Researcher: The target is a DUF1798 domain-containing protein from Niallia: MNEKVILINQLKENTKMLIEATEYLMDTFIKVKASGKGEDFYEVVVPFANKVKKINEDWKVSAINWVVANKPEYLYAAQIQSASDHLEIISVSAFYPDTSKKRFMDAIKSVQYTLEVLLNQLSSIEKK

The starting design is a 63-residue minibinder: SNASREFLRQILKSPHAEYLLKIALYMFEDQLEDAEDDDDDEKIEEARELIEEAKELLKEAEQ

Backbone model:
């Protein structure tokens, strides 16, 4: 079995899981902001944040290694690091009703852009 | 403010207090920026108090 193919597929899957996480976090932020009520901190927020943290840590290492090795257009290691840092923050802040709307939306849109660009680069079929 | 104090209390009782305090500090700094953008003196003062409290708690957690 080719280890490079396995690593690329794992990176693709982690990238897709993080995209799905950002979609859930966007929906959560909107609901929490409108209702003023977050989810249960110990049973929902902490377990979700920890799940994202584990995927994010693996994703960051793999994504940076891939970007350094392949030097894709419009995607740099610094952007991967920034997206990883923002993922840590938004995985908690989405559940907090006093979270800054402007700052949250700027962060999550930047994360989503980086994830989508990376996923496109990892695909053998690119849409142009 | 009362919701923000409850948030810090919940963090301190969690098994990941240091990690979550760093996130809380970032979130409160974002609140300060919003309050400054709005020129809301009351929210500015509240955010500053939360930031100072989170920093002190983080120092204690790191020891």
């Amino acid at each position: 079995m080719n280890e490079k193919v396995i690593l690329i597929n794992q990176l693709k899957e982690n990238t897709k899981m993080l995209i799905e996480a950002t979609e859930y976090l966007m929906d959560t932020f909107i609901k929490v902001k409108a209702s003023g009520k977050g989810e249960d901190f110990y049973e929902v927020v902490v377990p979700f944040a920890n799940k994202v943290k584990k995927i994010n840590e693996d994703w960051k290492v793999s994504a940076i290694n891939w970007v350094v090795a392949n030097k894709p257009e419009y995607l740099y290691a610094a952007q991967i690091q920034s997206a990883s840092d923002h993922l840590e923050i938004i995985s908690v802040s989405a559940f907090y009703p006093d979270t800054s709307k402007k700052r949250f939306m700027d962060a999550i849109k930047s994360v989503q852009y980086t994830l989508e660009v990376l996923l496109n680069q990892l695909s053998s079929i690119e849409k142009k | 403010s009362n919701a923000s104090r409850e948030f810090l209390r919940q963090i301190l009782k969690s098994p990941h207090a240091e990690y979550l305090l760093k996130i809380a500090l970032y979130m409160f700094e974002d609140q300060l920026e919003d309050a400054e953008d709005d020129d809301d003196d009351e929210k500015i003062e509240e955010a500053r108090e939360l930031i100072e409290e989170a920093k002190e708690l983080l120092k204690e957690a790191e020891q």

How does it sit?

Modeller: The binder's first helix lies against target F41, Y42, V92 and Y96. Its second runs past target K53, I89 and S93, bringing acidic side chains to S100 and R103. Between these helices, binder H16 hydrogen-bonds to target N50. All structures and effects on binding here are computed, with none measured experimentally.

Researcher: What does Y19F+D37A do in the second helix?

Modeller: Predicted binding is weaker. Binder F19 keeps target K53 and adds E88, but A37 cannot form the salt bridge to target R103, and binder D34 loses its hydrogen bond to target S100. Either mutation could be responsible.

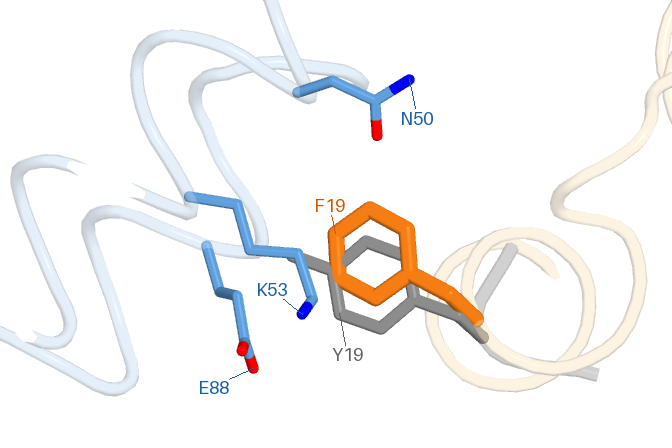
Y19F near target N50, K53 and E88, with the old side chain gray, the new orange and target residues blue. Dashes in these pictures mark polar contacts in a single prediction; the discussion ignores those that don't recur across predictions.

Researcher: And Q10M, in the first helix?

Modeller: It scores level with the baseline, so Q10 stays. Methionine also lies against target F41 and Y42, and the hydrogen bond to Y42 uses the binder's backbone, which needs no side-chain amide.

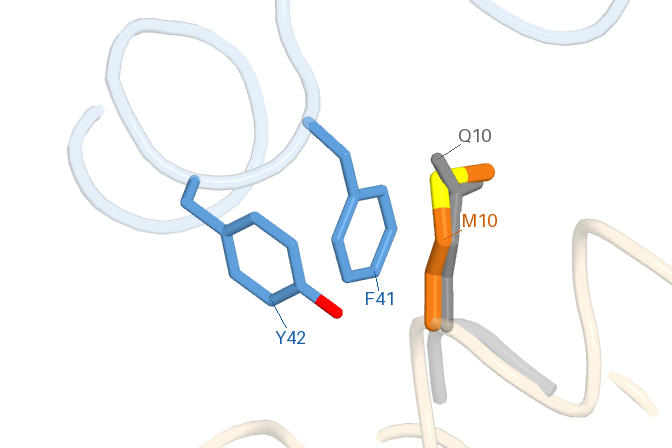
Q10M beside target F41 and Y42.

Researcher: What about F7I+R9A, in the same helix?

Modeller: That is a large predicted loss. Binder F7 touches target F41, V92 and Y96, whereas isoleucine reaches only Y96. Position 9 merely grazes target Y42 either way, so the missing ring is the likelier cause.

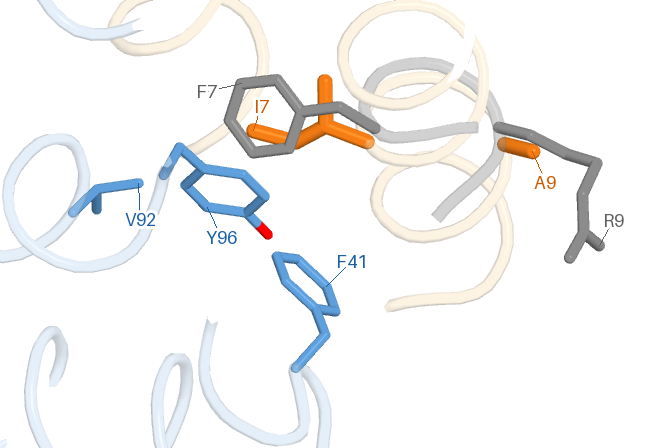
F7I+R9A with target F41, V92 and Y96.

Researcher: How does R9A+D34E fare?

Modeller: Predicted binding is essentially unchanged, and neither is kept. A9 has no lasting contact, while the longer E34 preserves the hydrogen bond to target S100 and adds packing there. Binder R9 appears dispensable.

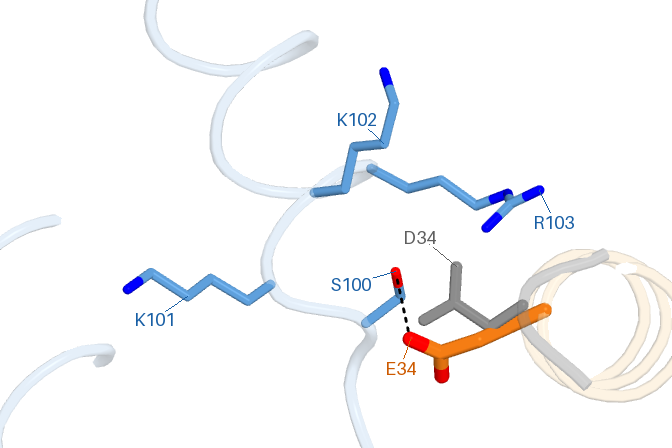
D34E near target S100 and R103.

Researcher: What happens with F7H+F28M?

Modeller: The mutant scores far below the baseline. Both original phenylalanines rest on target Y96, so losing hydrophobic rings may matter, but the mutant cannot be placed reliably enough to describe its contacts.

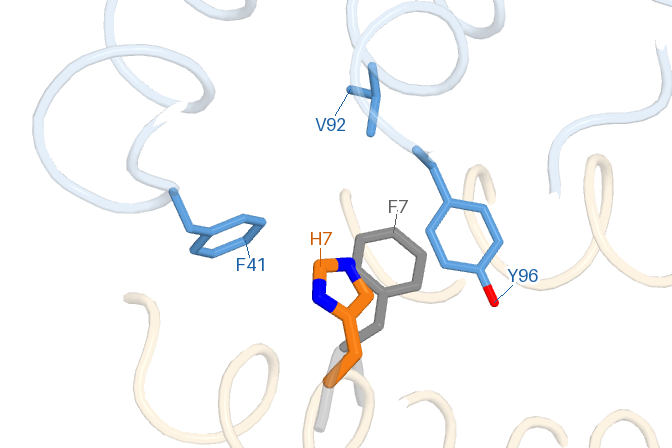
F7H laid onto the earlier design's pose, beside target F41, V92 and Y96.

Researcher: And S4A, near the start of the first helix?

Modeller: It is predicted to stabilize the complex and becomes the baseline. Serine's hydrogen bond to target Y96 gives way to a faint touch, so contacts don't explain the gain. Alanine's greater preference for helices might.

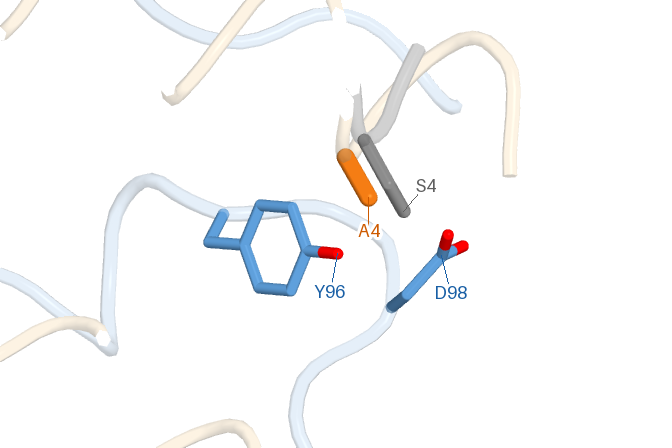
S4A near target Y96 and D98.

Researcher: What does R9Y+Q10F do on that baseline?

Modeller: It is predicted to impair binding. Y9 only brushes target Y42, as arginine does. F10 retains target F41 and the backbone hydrogen bond while adding packing against Y42. These contacts leave the loss unexplained.

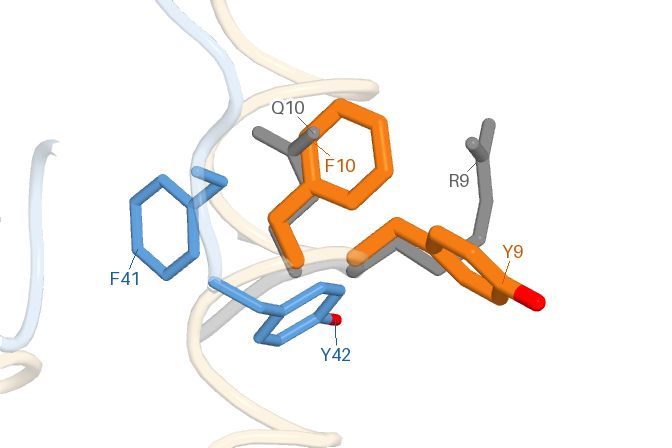
R9Y+Q10F beside target F41 and Y42.

Researcher: How about Q10W+L20M, spanning the first two helices?

Modeller: Predicted binding is much weaker. Binder Q10 and L20 both touch target F41, but W10 leans on target Y42 without the backbone hydrogen bond, and M20 just skims V92. Binder F7 and I11 also let go of target F41, suggesting that the packing around this ring matters.

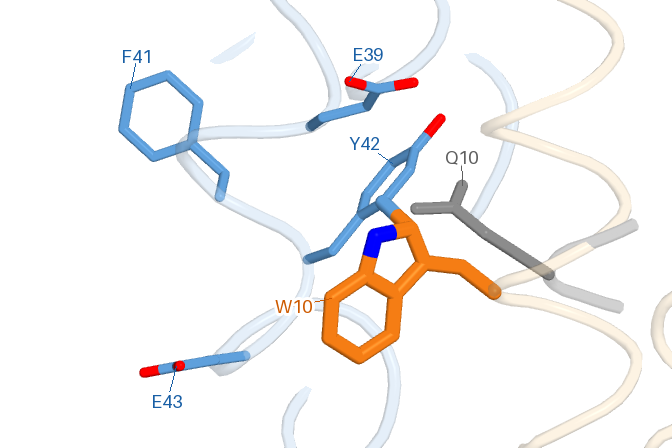
Q10W among target E39, F41, Y42 and E43.

Researcher: And D30E+E33G, in the second helix?

Modeller: There is no clear predicted change, and the baseline stands. E30 still meets target R103, but the salt bridges to it from binder positions 33 and 37 disappear. Such bridges may contribute little here, perhaps because water competes for the charges.

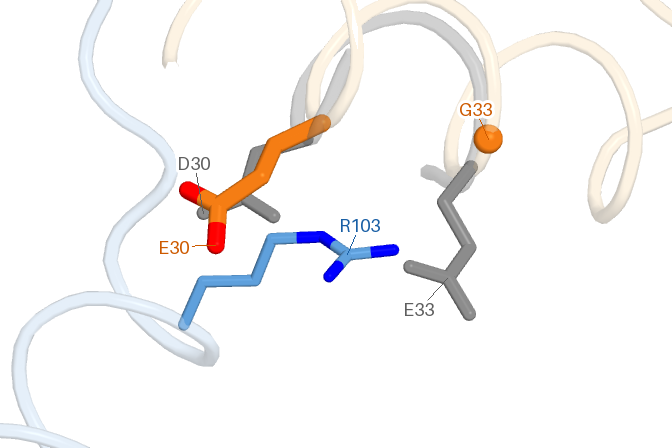
D30E+E33G around target R103.

Researcher: What does Y19F do alone?

Modeller: It scores below the baseline. The ring stays on target K53 and adds E88, so packing offers no explanation. Tyrosine's hydroxyl may suit those charged neighbors in this particular design.

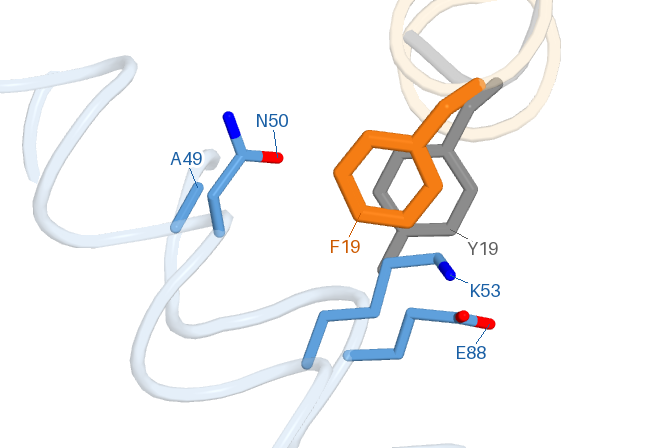
Y19F with target A49, N50, K53 and E88.

Researcher: And F7M alone?

Modeller: It is predicted to destabilize the complex greatly. Methionine keeps target F41 and Y96 but loses V92, which binder M27 now touches. This isolates position 7, where a flexible hydrophobic chain apparently cannot replace a broad, flat ring.

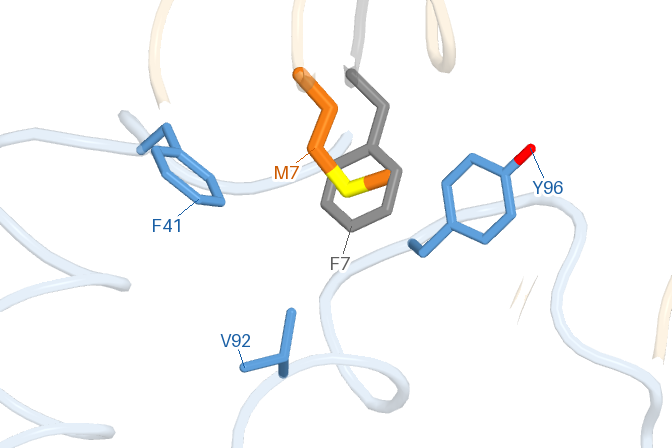
F7M against target F41, V92 and Y96.

Researcher: What about H16I+I23Y, in the loop and second helix?

Modeller: The predicted loss is large, and the mutant's position on the target is uncertain. Isoleucine cannot reproduce histidine's side-chain hydrogen bonding to target N50, and tyrosine may be too bulky where I23 meets target I89 and V92. Both explanations are conjecture.

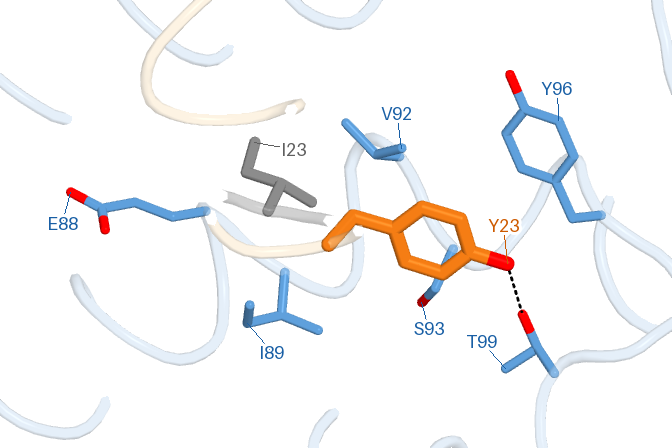
I23Y near target E88, I89, V92 and S93.

Researcher: How does K13I+I23V compare?

Modeller: It scores far below the baseline. I13 makes fuller contact with target Y42 than lysine does, and V23 still reaches target I89 and V92. The smaller valine may fit less snugly, but the contacts reveal no clear cause.

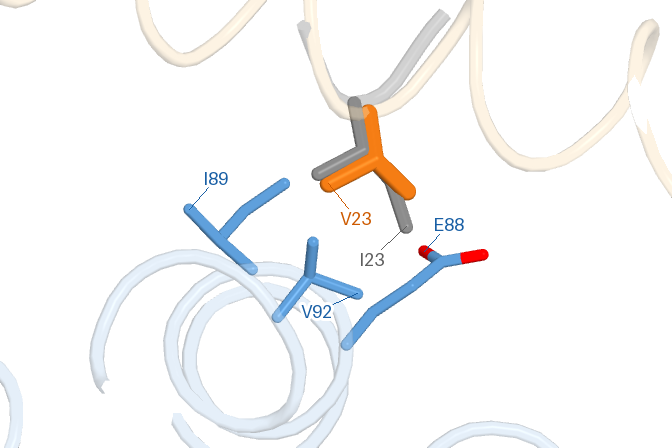
I23V beside target E88, I89 and V92.

Researcher: And F28V+D34E, both in the second helix?

Modeller: The pair is predicted to impair binding severely. V28 loses phenylalanine's light touch on target Y96, and E34 gives up the bonds to target S100 and R103. Binder L20 also leaves target F41. D34E is tolerated alongside R9A, which casts suspicion on F28V without isolating it.

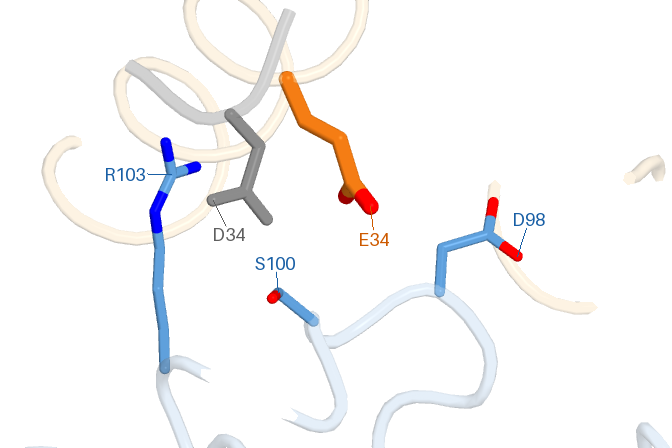
D34E with target D98, S100 and R103.

Researcher: What does H16N+L20F do?

Modeller: Predicted binding is stronger, and both mutations join the baseline. In the loop, N16 preserves the hydrogen bond to target N50. In the second helix, leucine touches target F41, while F20 spans F41, V46, A49 and V92. Filling that hydrophobic patch plausibly helps, though the two effects aren't separated.

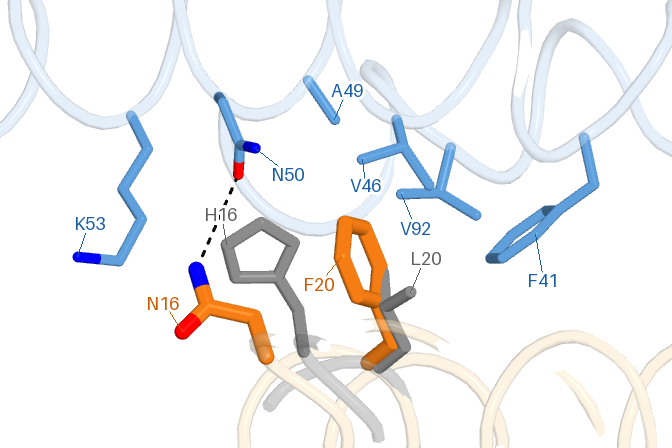
H16N+L20F among target F41, V46, A49, N50 and V92.

Researcher: What about F7Y+F28W?

Modeller: That brings a large predicted loss. Y7 gains a hydrogen bond to the backbone of target F95 but loses V92, while W28 remains at the fringe of target Y96. The added hydroxyl may displace the ring at position 7, although tryptophan's bulk could also contribute.

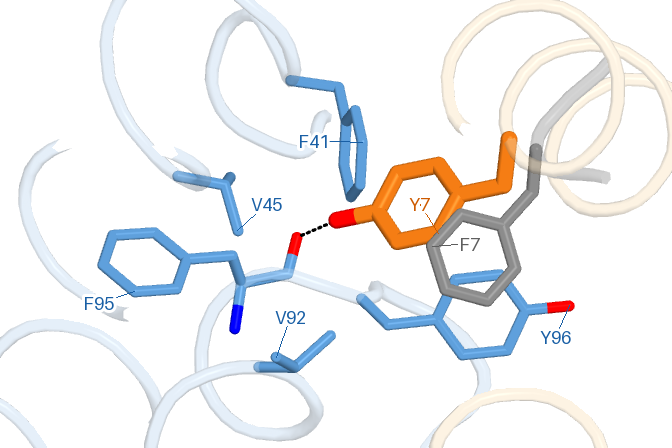
F7Y near target F41, V92, F95 and Y96.

Researcher: And S14V+Q31H, in the loop and second helix?

Modeller: This mutant is predicted to improve binding and becomes the baseline. Both original residues make only glancing contact. Now V14 sets a hydrophobic surface against target Y42, and H31 rests on target D98 and hydrogen-bonds to it. Either or both may outweigh binder D34's lost hydrogen bond to target S100.

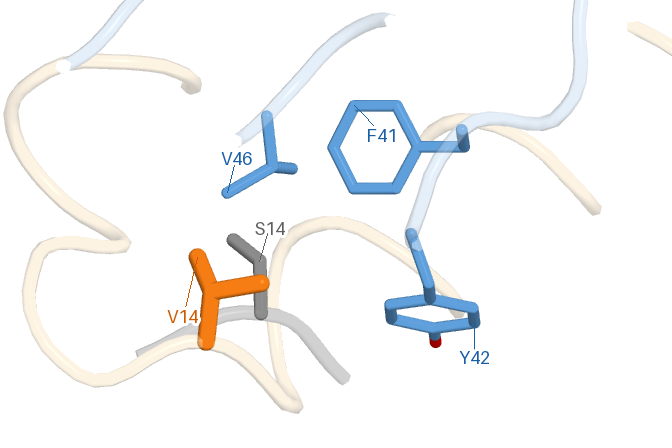
S14V beside target F41, Y42 and V46.

Researcher: How does Y19F+D30A fare here?

Modeller: It scores about even with the baseline and is not kept. Either ring at position 19 contacts target K53 and E88, and A30 still touches target R103 without aspartate's charge.

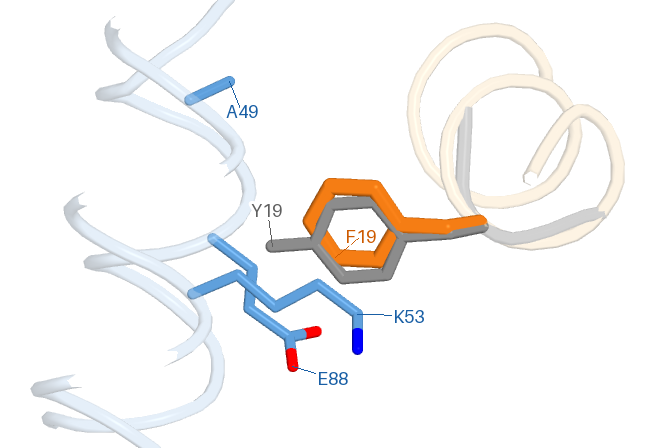
Y19F near target A49, K53 and E88.

Researcher: And Y19F+D41K?

Modeller: Predicted binding holds steady, as does the baseline. F19 keeps the same partners, and binder position 41, in the third helix, makes no lasting target contact with either charge. The cost of removing Y19's hydroxyl seems to depend on the surrounding design.

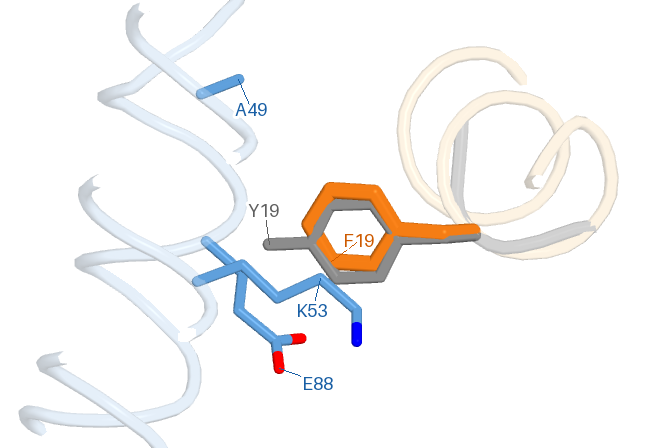
Y19F alongside target A49, K53 and E88.

Researcher: Which design is best overall?

Modeller: The one carrying S4A+S14V+H16N+L20F+Q31H: SNAAREFLRQILKVPNAEYFLKIALYMFEDHLEDAEDDDDDEKIEEARELIEEAKELLKEAEQ

Its predicted binding is much stronger than the starting design's, and its interface is modelled with confidence.

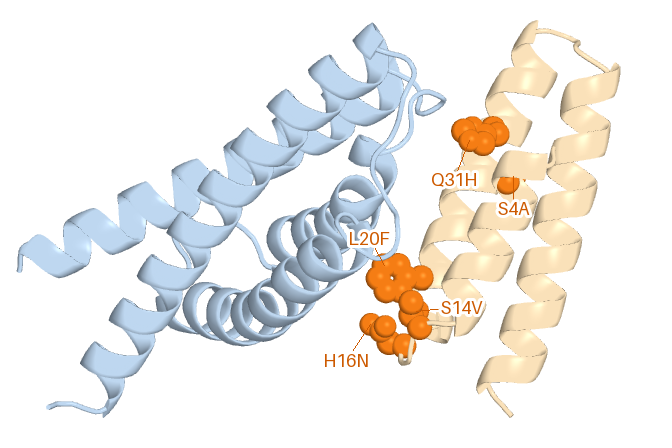
The final complex, with the target pale blue, the binder pale orange and side chains that differ from the start as orange spheres.

Researcher: What does this target want from a binder?

Modeller: The predictions favor closely fitted hydrophobic side chains around target F41 and V92, with phenylalanine at binder positions 7 and 20 and isoleucine at 23. Around that core, they favor binder V14 against target Y42, hydrogen bonds from binder N16 and H31 to target N50 and D98, and alanine at position 4. The support for positions 14, 16, 20, 23 and 31 comes only from paired mutations.

They argue most consistently against replacing binder F7, even with another hydrophobic or aromatic residue. Mutants that strip contacts from target F41, or alter binder I23 or F28, also show large predicted losses. Bulky aromatics at binder position 10 appear only in losing pairs, and tyrosine is the safer choice at 19. The acidic residues facing target R103 look more forgiving.